User: The target is NTF2-related export protein from Endopterygota.

Target sequence: MIIEMEQDLKAKIDQACRTAEEFTKLYYESLDKRRYLISRMYMDSATLIWNGNGVTGKDNIQKFWTDLPSSEHSVHTLDAQPITGPEVANQLTFLVKVGGQVKYDDKNSKPFNQTFLITAMGDKWKIVSDCFRAQELLDNNTTS

Starting binder sequence: GPSLADQAEFFVIAYLYFGDFLNSIEDEDSRRLARDYRRFLRRLDRASGDDAEEARELLRVIRR

Backbone model:
């Protein structure tokens, strides 16, 4: 009966939404103000795709983020959904989609989208996969 | 800049996620976070108003 499936799905969706809210608050505050913490939010073997550039492993991802300019992220949209199936090996896993604005060095603000795949490791949520894209708003041939 | 309540919320979430960083002897990152937290507490001790009171209430979950 569809009611049984709806109850289980609704409970997981509610959990995904609350988890995503807390996770992204921690993530962006860490990234923007305490960037030395960021690797702790990734699985050891996590992947990051940053504007089409791949980075593998939490230590490499930490180095990658550390080398970028100081940032300020503002989250405008947040969507989350549970992911199930054999690919996630029975681990509770959520897909989290973030949309907003990022500002570097307090100058230009750019729209960005970021998609996380996070999985439960005990009582902690760790990033398995991270895809970040910031939309270029600058006209490189006319900007001062 | 973020309000005192916003800053307090971060430390609460960080405490729950990273564990008791105030008692950690594990690594430099936990000690850095603990130093940041203690600096925030000193600023909060000097503050007054609704924002400061909300921040103090949020921090009750952290035992230090």
């Amino acid at each position: 009966m569809i009611i049984e499936m709806e109850q289980d799905l609704k409970a997981k969706i509610d959990q995904a939404c609350r988890t995503a809210e807390e996770f992204t608050k921690l993530y962006y505050e860490s990234l923007d103000k305490r960037r030395y913490l960021i690797s702790r939010m990734y699985m050891d073997s996590a992947t990051l795709i940053w504007n089409g550039n791949g980075v593998t492993g939490k230590d490499n991802i930490q180095k990658f983020w550390t080398d970028l300019p100081s940032s300020e992220h503002s989250v405008h949209t947040l969507d989350a959904q549970p992911i199930t199936g054999p690919e996630v090996a029975n681990q509770l896993t959520f897909l989290v989609k973030v949309g907003g604005q990022v500002k570097y060095d307090d100058k230009n603000s750019k729209p960005f989208n970021q998609t996380f795949l996070i999985t439960a490791m005990g009582d902690k949520w760790k990033i398995v996969s991270d895809c970040f894209r910031a939309q270029e708003l600058l006209d490189n041939n006319t900007t001062s | 800049g973020p309000s005192l309540a916003d800053q307090a919320e971060f430390f609460v979430i960080a405490y729950l996620y990273f564990g008791d960083f105030l008692n950690s002897i594990e690594d430099e990152d936990s000690r850095r976070l603990a130093r940041d937290y203690r600096r925030f507490l000193r600023r909060l001790d000097r503050a007054s108003g609704d924002d400061a009171e909300e921040a103090r209430e949020l921090l009750r979950v952290i035992r230090r």

Reply: Every structure and outcome here is a computed prediction, with no binding measurements behind it.

User: With the starting design as the template, does the binder bind the target better with D29V/R32E?

Reply: No, it is predicted to bind worse. In the binder's second helix, Asp29 and Arg32 both rest against target Tyr36, and Asp29 forms a salt bridge with target Arg40. The variant cannot be placed reliably on the target. One substitution removes a charge and the other reverses one, and this step cannot separate their effects.

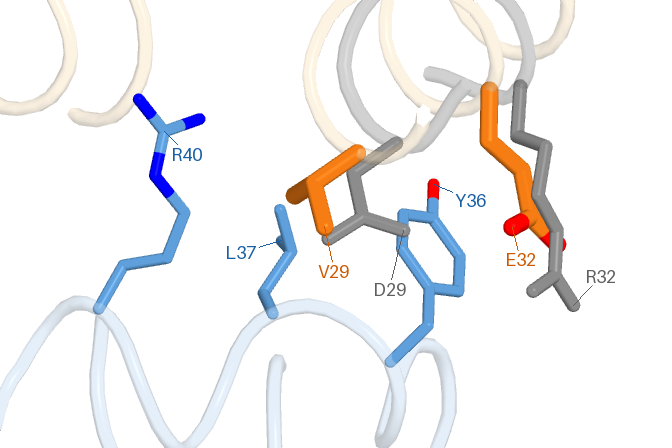
D29V/R32E beside target Tyr36, Leu37 and Arg40, with old side chains in gray, new ones in orange and target residues in blue. These views use one predicted model apiece and draw its polar contacts as dashes; the description keeps to bonds found in a majority of the models.

User: How does L33Y look for binding?

Reply: Poor; predicted binding deteriorates. Binder Leu33, in the second helix, lies against target Leu37 and makes a backbone hydrogen bond to target Tyr36. With tyrosine, no dependable pose emerges. Its larger, polar-tipped ring probably fits badly where the leucines meet.

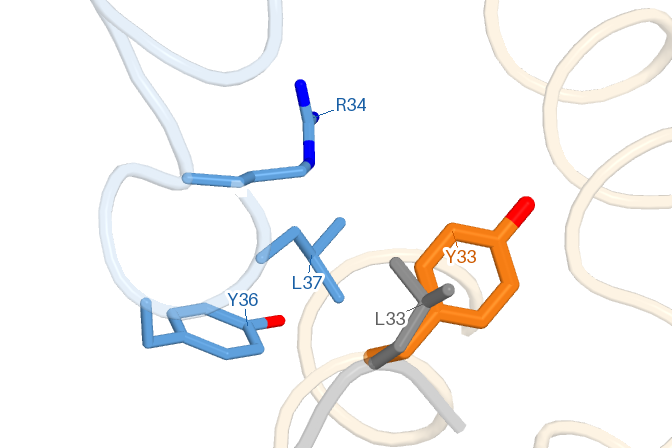
L33Y with target Arg34, Tyr36 and Leu37.

User: Does the F18E variant bind more tightly or more loosely than the template?

Reply: Far more loosely, according to the prediction. Phe18, in the binder's first helix, sits among target Leu26, Leu37, Arg40 and Met41, while the glutamate variant has no clear placement. The likely cost is trading an aromatic ring for a charge in a largely hydrophobic patch, even with an arginine nearby.

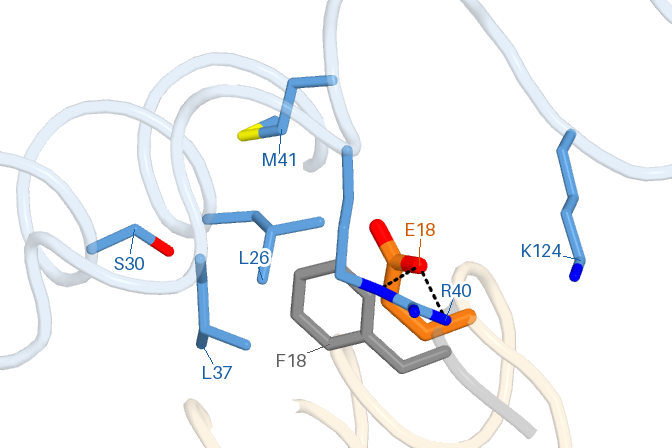
F18E among target Leu26, Leu37, Arg40 and Met41.

User: Rate F10D as positive, negative or null for affinity.

Reply: Negative, as modelled. Binder Phe10, in the first helix, covers target Leu26, Glu29 and Arg34. Aspartate leaves the pose uncertain. It is probably too short and polar to replace the ring, and it may also repel target Glu29.

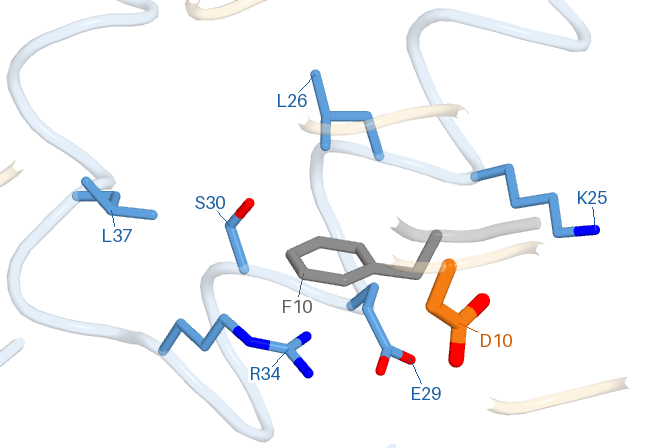
F10D near target Leu26, Glu29 and Arg34.

User: Does the binder bind better with Y17Q?

Reply: Yes, predicted binding is better, and this variant becomes the template. Tyr17, in the binder's first helix, contacts target Leu26, Met41 and Trp125, with hydrogen bonds to target Lys124 and the Trp125 backbone. Gln17 keeps only the Leu26 contact and the bond to Trp125. Lost contacts do not explain a gain, though a slimmer, flexible side chain may reach that backbone more comfortably.

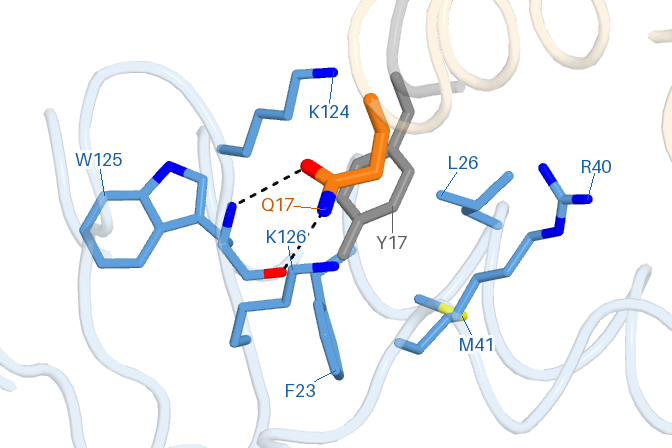
Y17Q with target Leu26, Met41, Lys124 and Trp125.

User: How does D27M look for binding?

Reply: Poor, with weaker binding expected. Asp27, in the loop between the binder's helices, forms a salt bridge with target Arg40. Methionine only grazes that arginine, which suggests that the negative charge is what makes this position useful.

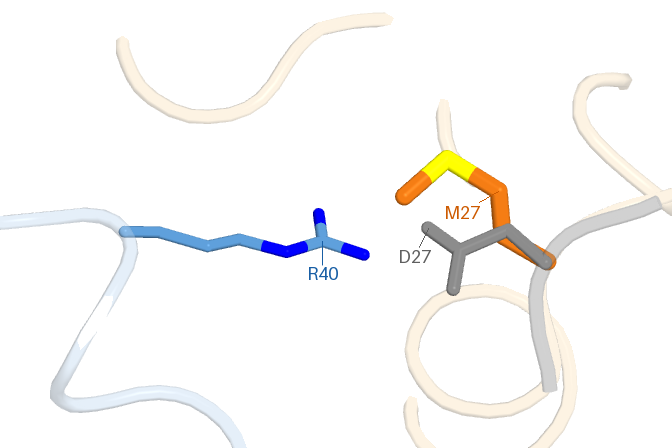
D27M beside target Arg40.

User: Is binding tighter or looser with D29R/L33G?

Reply: Much looser in the prediction. In this template, binder Asp29 leans on target Tyr36, while binder Leu33 hydrogen-bonds to it and meets target Leu37. The variant finds no reliable pose. Glycine removes a hydrophobic side chain and tends to loosen helices, and arginine brings positive charge near target Arg40, so either could be responsible.

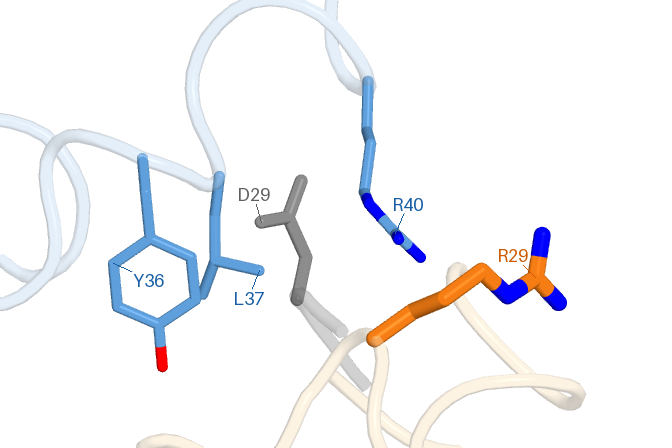
D29R near target Tyr36, Leu37 and Arg40, with the variant laid onto the template's pose.

User: Rate F11A/R32K as positive, negative or null for affinity.

Reply: Strongly negative, as computed. Phe11, in the binder's first helix, only brushes target Arg34, and binder Arg32 lies along target Tyr36. After the substitutions, the binder's placement is unresolved. Alanine removes a ring, and lysine keeps the charge but lacks arginine's flat end; their separate costs are unknown.

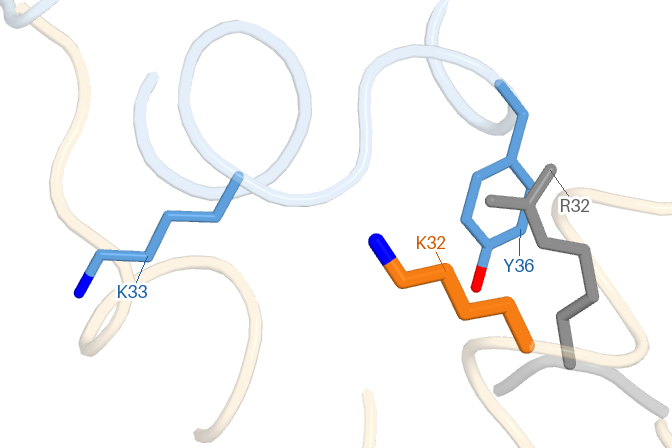
R32K near target Lys33 and Tyr36, with the variant superimposed on the template's pose.

User: Does the binder bind better with F11D?

Reply: No, it is predicted to bind far worse. Changing binder Phe11 alone is enough to leave no trustworthy pose. Its light contact with target Arg34 does not explain so large a loss. The ring may support the binder's own fold, and aspartate is also a poor helix former.

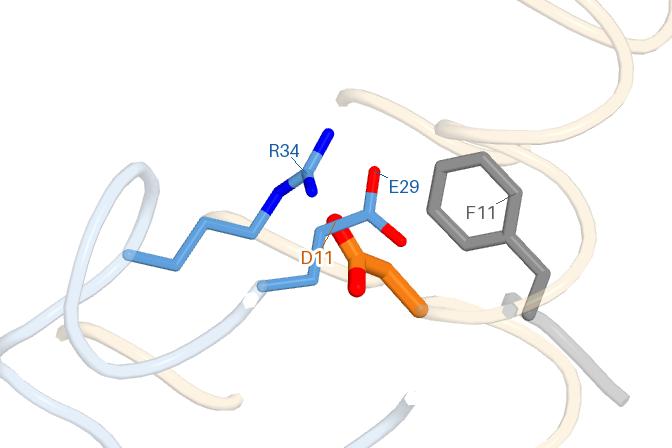
F11D near target Glu29 and Arg34, with the variant laid onto the template's pose.

User: How does D29A look for binding?

Reply: Poor; modelled binding weakens. Binder Ala29 touches target Tyr36 just as Asp29 does, so the contacts give no clear reason. One possibility is that the acid still attracts target Arg40, its salt-bridge partner in the starting design.

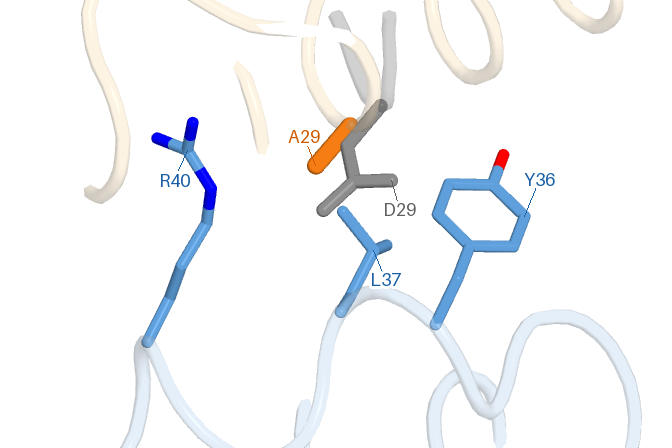
D29A with target Tyr36, Leu37 and Arg40.

User: Does F11M/L16I bind more tightly or more loosely than the template?

Reply: Far more loosely, by prediction. In the binder's first helix, Phe11 and Leu16 make only glancing contact with target Arg34 and Lys124, respectively, yet the variant has no settled pose. Both replacements are hydrophobic, so shape or helix stability may matter at one or both positions.

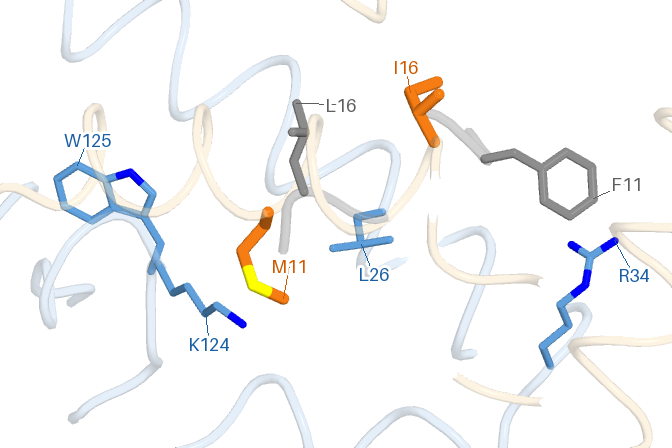
F11M/L16I with target Leu26, Arg34, Lys124 and Trp125, overlaid on the template's pose.

User: Rate L16Q as positive, negative or null for affinity.

Reply: Negative, with a large predicted loss. Binder Leu16 skims target Lys124, and Gln16 skims both that residue and target Glu22. Such faint contacts do not account for the result. Leucine's nonpolar bulk may help hold the binder in shape.

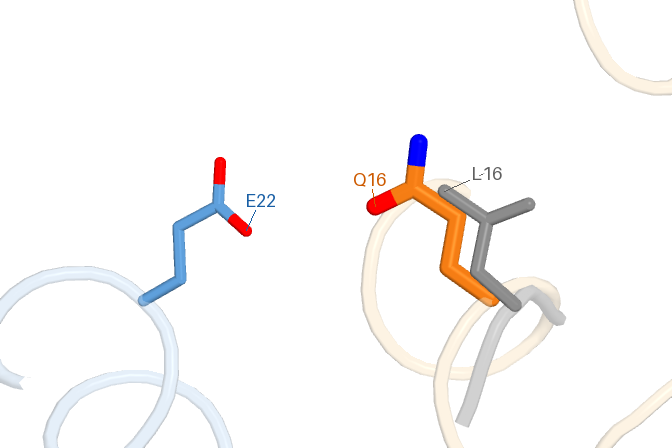
L16Q beside target Glu22.

User: Does the binder bind better with F10I/Q17N?

Reply: No, predicted binding is about the same, so the template stays. Binder Ile10 keeps contact with target Glu29 but gives up Leu26 and Arg34. Binder Asn17, like glutamine, touches target Leu26 and hydrogen-bonds to the Trp125 backbone. Elsewhere, binder Glu9 and Ile13 lose their packing against target Lys25. The contacts do not show why these losses are tolerated.

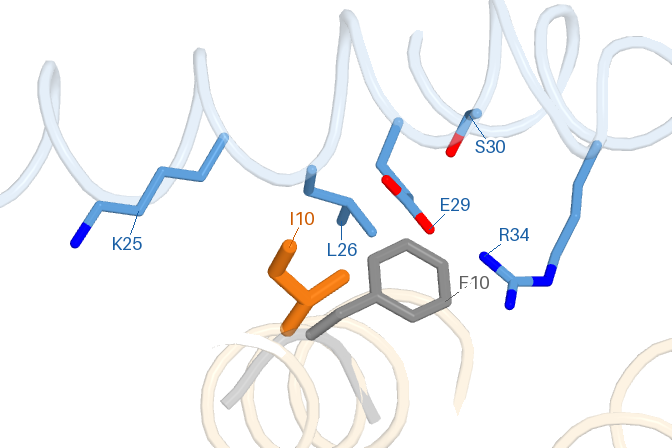
F10I with target Lys25, Leu26, Glu29 and Arg34.

User: How does S30D look for binding?

Reply: Promising: predicted binding improves, and S30D joins the template. Ser30, in the binder's second helix, hardly reaches target Arg40, whereas Asp30 forms a salt bridge with it. Binder Asp27 already pairs with that arginine, whose broad charged end seems well suited to another acid.

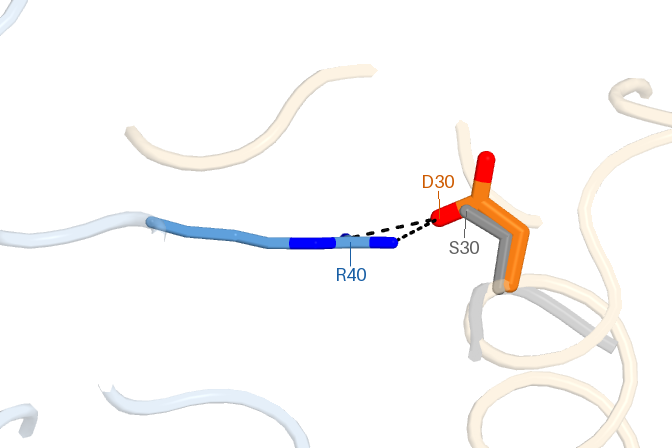
S30D beside target Arg40.

User: Is binding tighter or looser with I13L/Q17E?

Reply: Tighter, as modelled, and both substitutions carry forward. In the binder's first helix, Leu13 meets target Glu22, Lys25 and Leu26, as isoleucine does. Binder Glu17 retains the contact with target Leu26 and the hydrogen bond to the Trp125 backbone, and adds packing against Lys124 and Trp125 and a salt bridge with Lys126. That charge pairing is a plausible source of the gain, but neither substitution is tested alone.

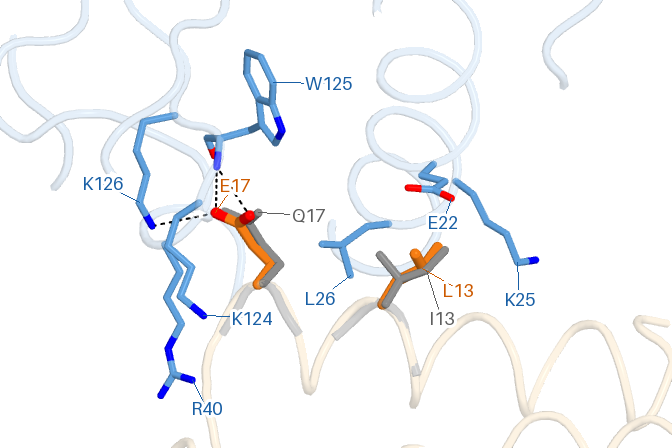
I13L/Q17E with target Glu22, Lys25, Leu26, Lys124, Trp125 and Lys126.

User: Rate D27F as positive, negative or null for affinity.

Reply: Negative in the prediction. Binder Asp27 bridges to target Arg40, while Phe27 makes no lasting contact with the target. As with methionine, a hydrophobic side chain seems unable to stand in for this loop acid, even with binder Asp30 present.

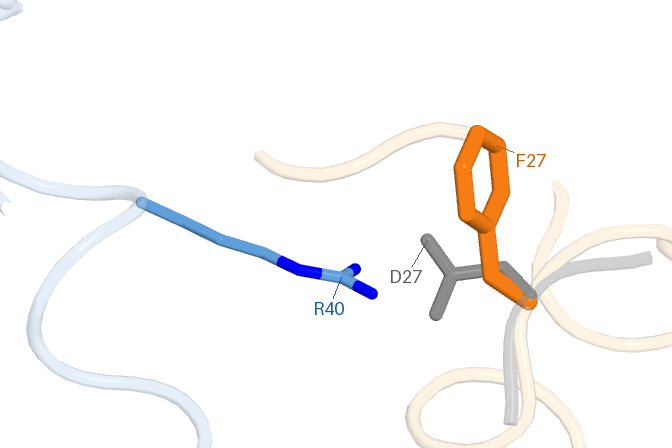
D27F near target Arg40.

User: Does the binder bind better with D36S?

Reply: No, it is expected to bind worse. Asp36, in the binder's second helix, forms a salt bridge with target Arg34. Ser36 still hydrogen-bonds to that arginine, but a neutral hydroxyl probably holds it less well than a carboxylate.

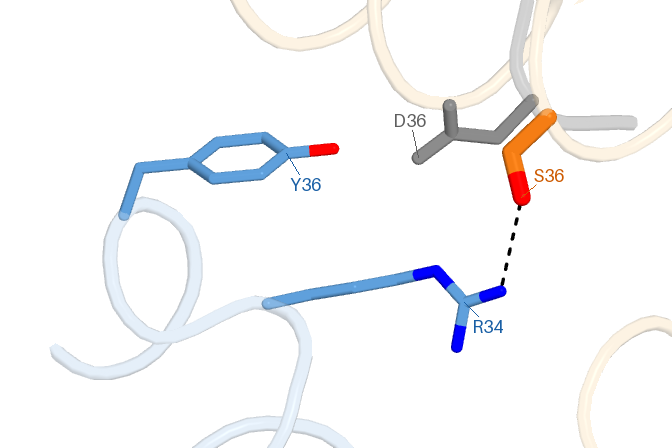
D36S with target Arg34 and Tyr36.

User: How does L16Y look for binding?

Reply: Unremarkable, with predicted binding about unchanged, so the template keeps Leu16. That binder residue now makes a backbone hydrogen bond to target Lys124, and Tyr16 preserves it. Set beside the glutamine result on an earlier template, this suggests that the position accepts different shapes if they offer enough nonpolar surface.

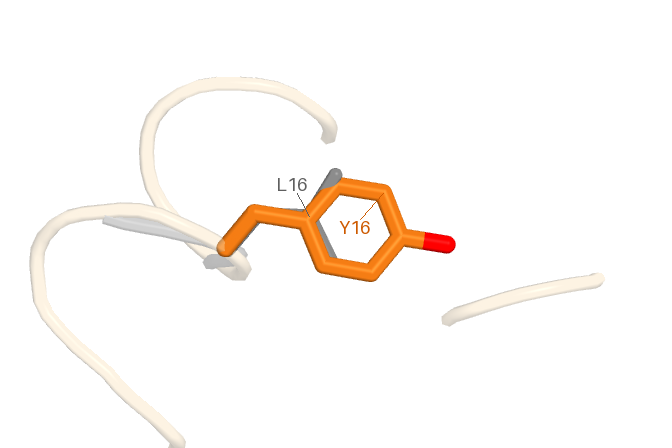
L16Y, with no target residue close enough to be drawn.

User: Does R32Y/L33W bind more tightly or more loosely than the template?

Reply: Far more loosely, as computed. Binder Arg32 and Leu33 engage target Tyr36 and Leu37, and with aromatic replacements no convincing pose remains. Crowding by tryptophan would agree with the L33Y result, although R32Y may contribute too.

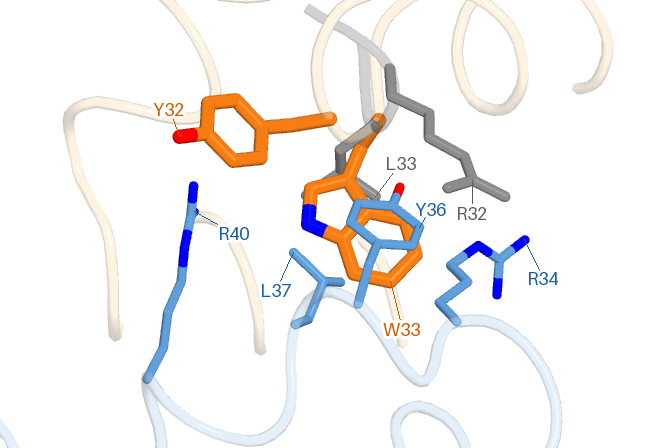
R32Y/L33W near target Arg34, Tyr36, Leu37 and Arg40, with the variant laid onto the template's pose.

User: Which design ranks best overall?

Reply: The one carrying I13L/Y17E/S30D relative to the start. It is predicted to bind far better than the starting design, and its interface is modelled with confidence.

Its sequence is: GPSLADQAEFFVLAYLEFGDFLNSIEDEDDRRLARDYRRFLRRLDRASGDDAEEARELLRVIRR

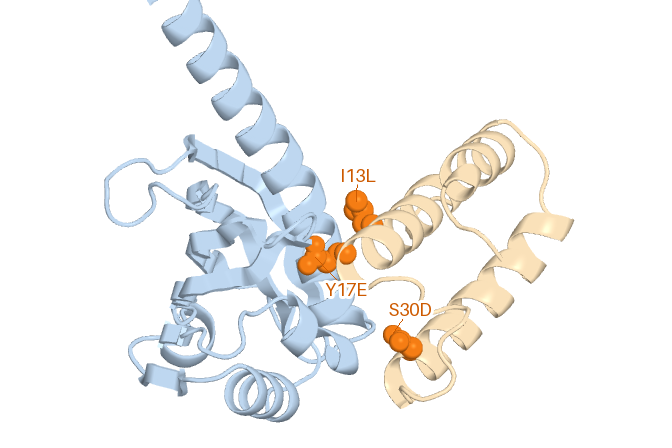
The whole final complex, with the target in pale blue, the binder in pale orange and the side chains that differ from the start as orange spheres.

User: What does this target want from a binder?

Reply: The predictions favor a hydrophobic center bordered by acids. Binder Phe10, Leu13 and Phe18 gather around target Leu26, while binder Phe18 and Leu33 cover target Leu37. Phe18 also reaches target Met41, and binder Asp29 and Arg32 lie against target Tyr36.

Around that center, the favored acids face the target's basic residues: binder Asp27 and Asp30 pair with target Arg40, binder Asp36 with target Arg34, and binder Glu17 with target Lys126. Every side chain tried at binder position 17 hydrogen-bonds to the backbone of target Trp125, and glutamine ranks above tyrosine there.

The predictions also favor keeping binder Phe11 and a leucine or tyrosine at position 16, despite their modest contacts. They disfavor acids at binder positions 10, 11 and 18, glutamine at 16, a bulky aromatic at 33, and removal of the negative charge at 27, 29 or 36.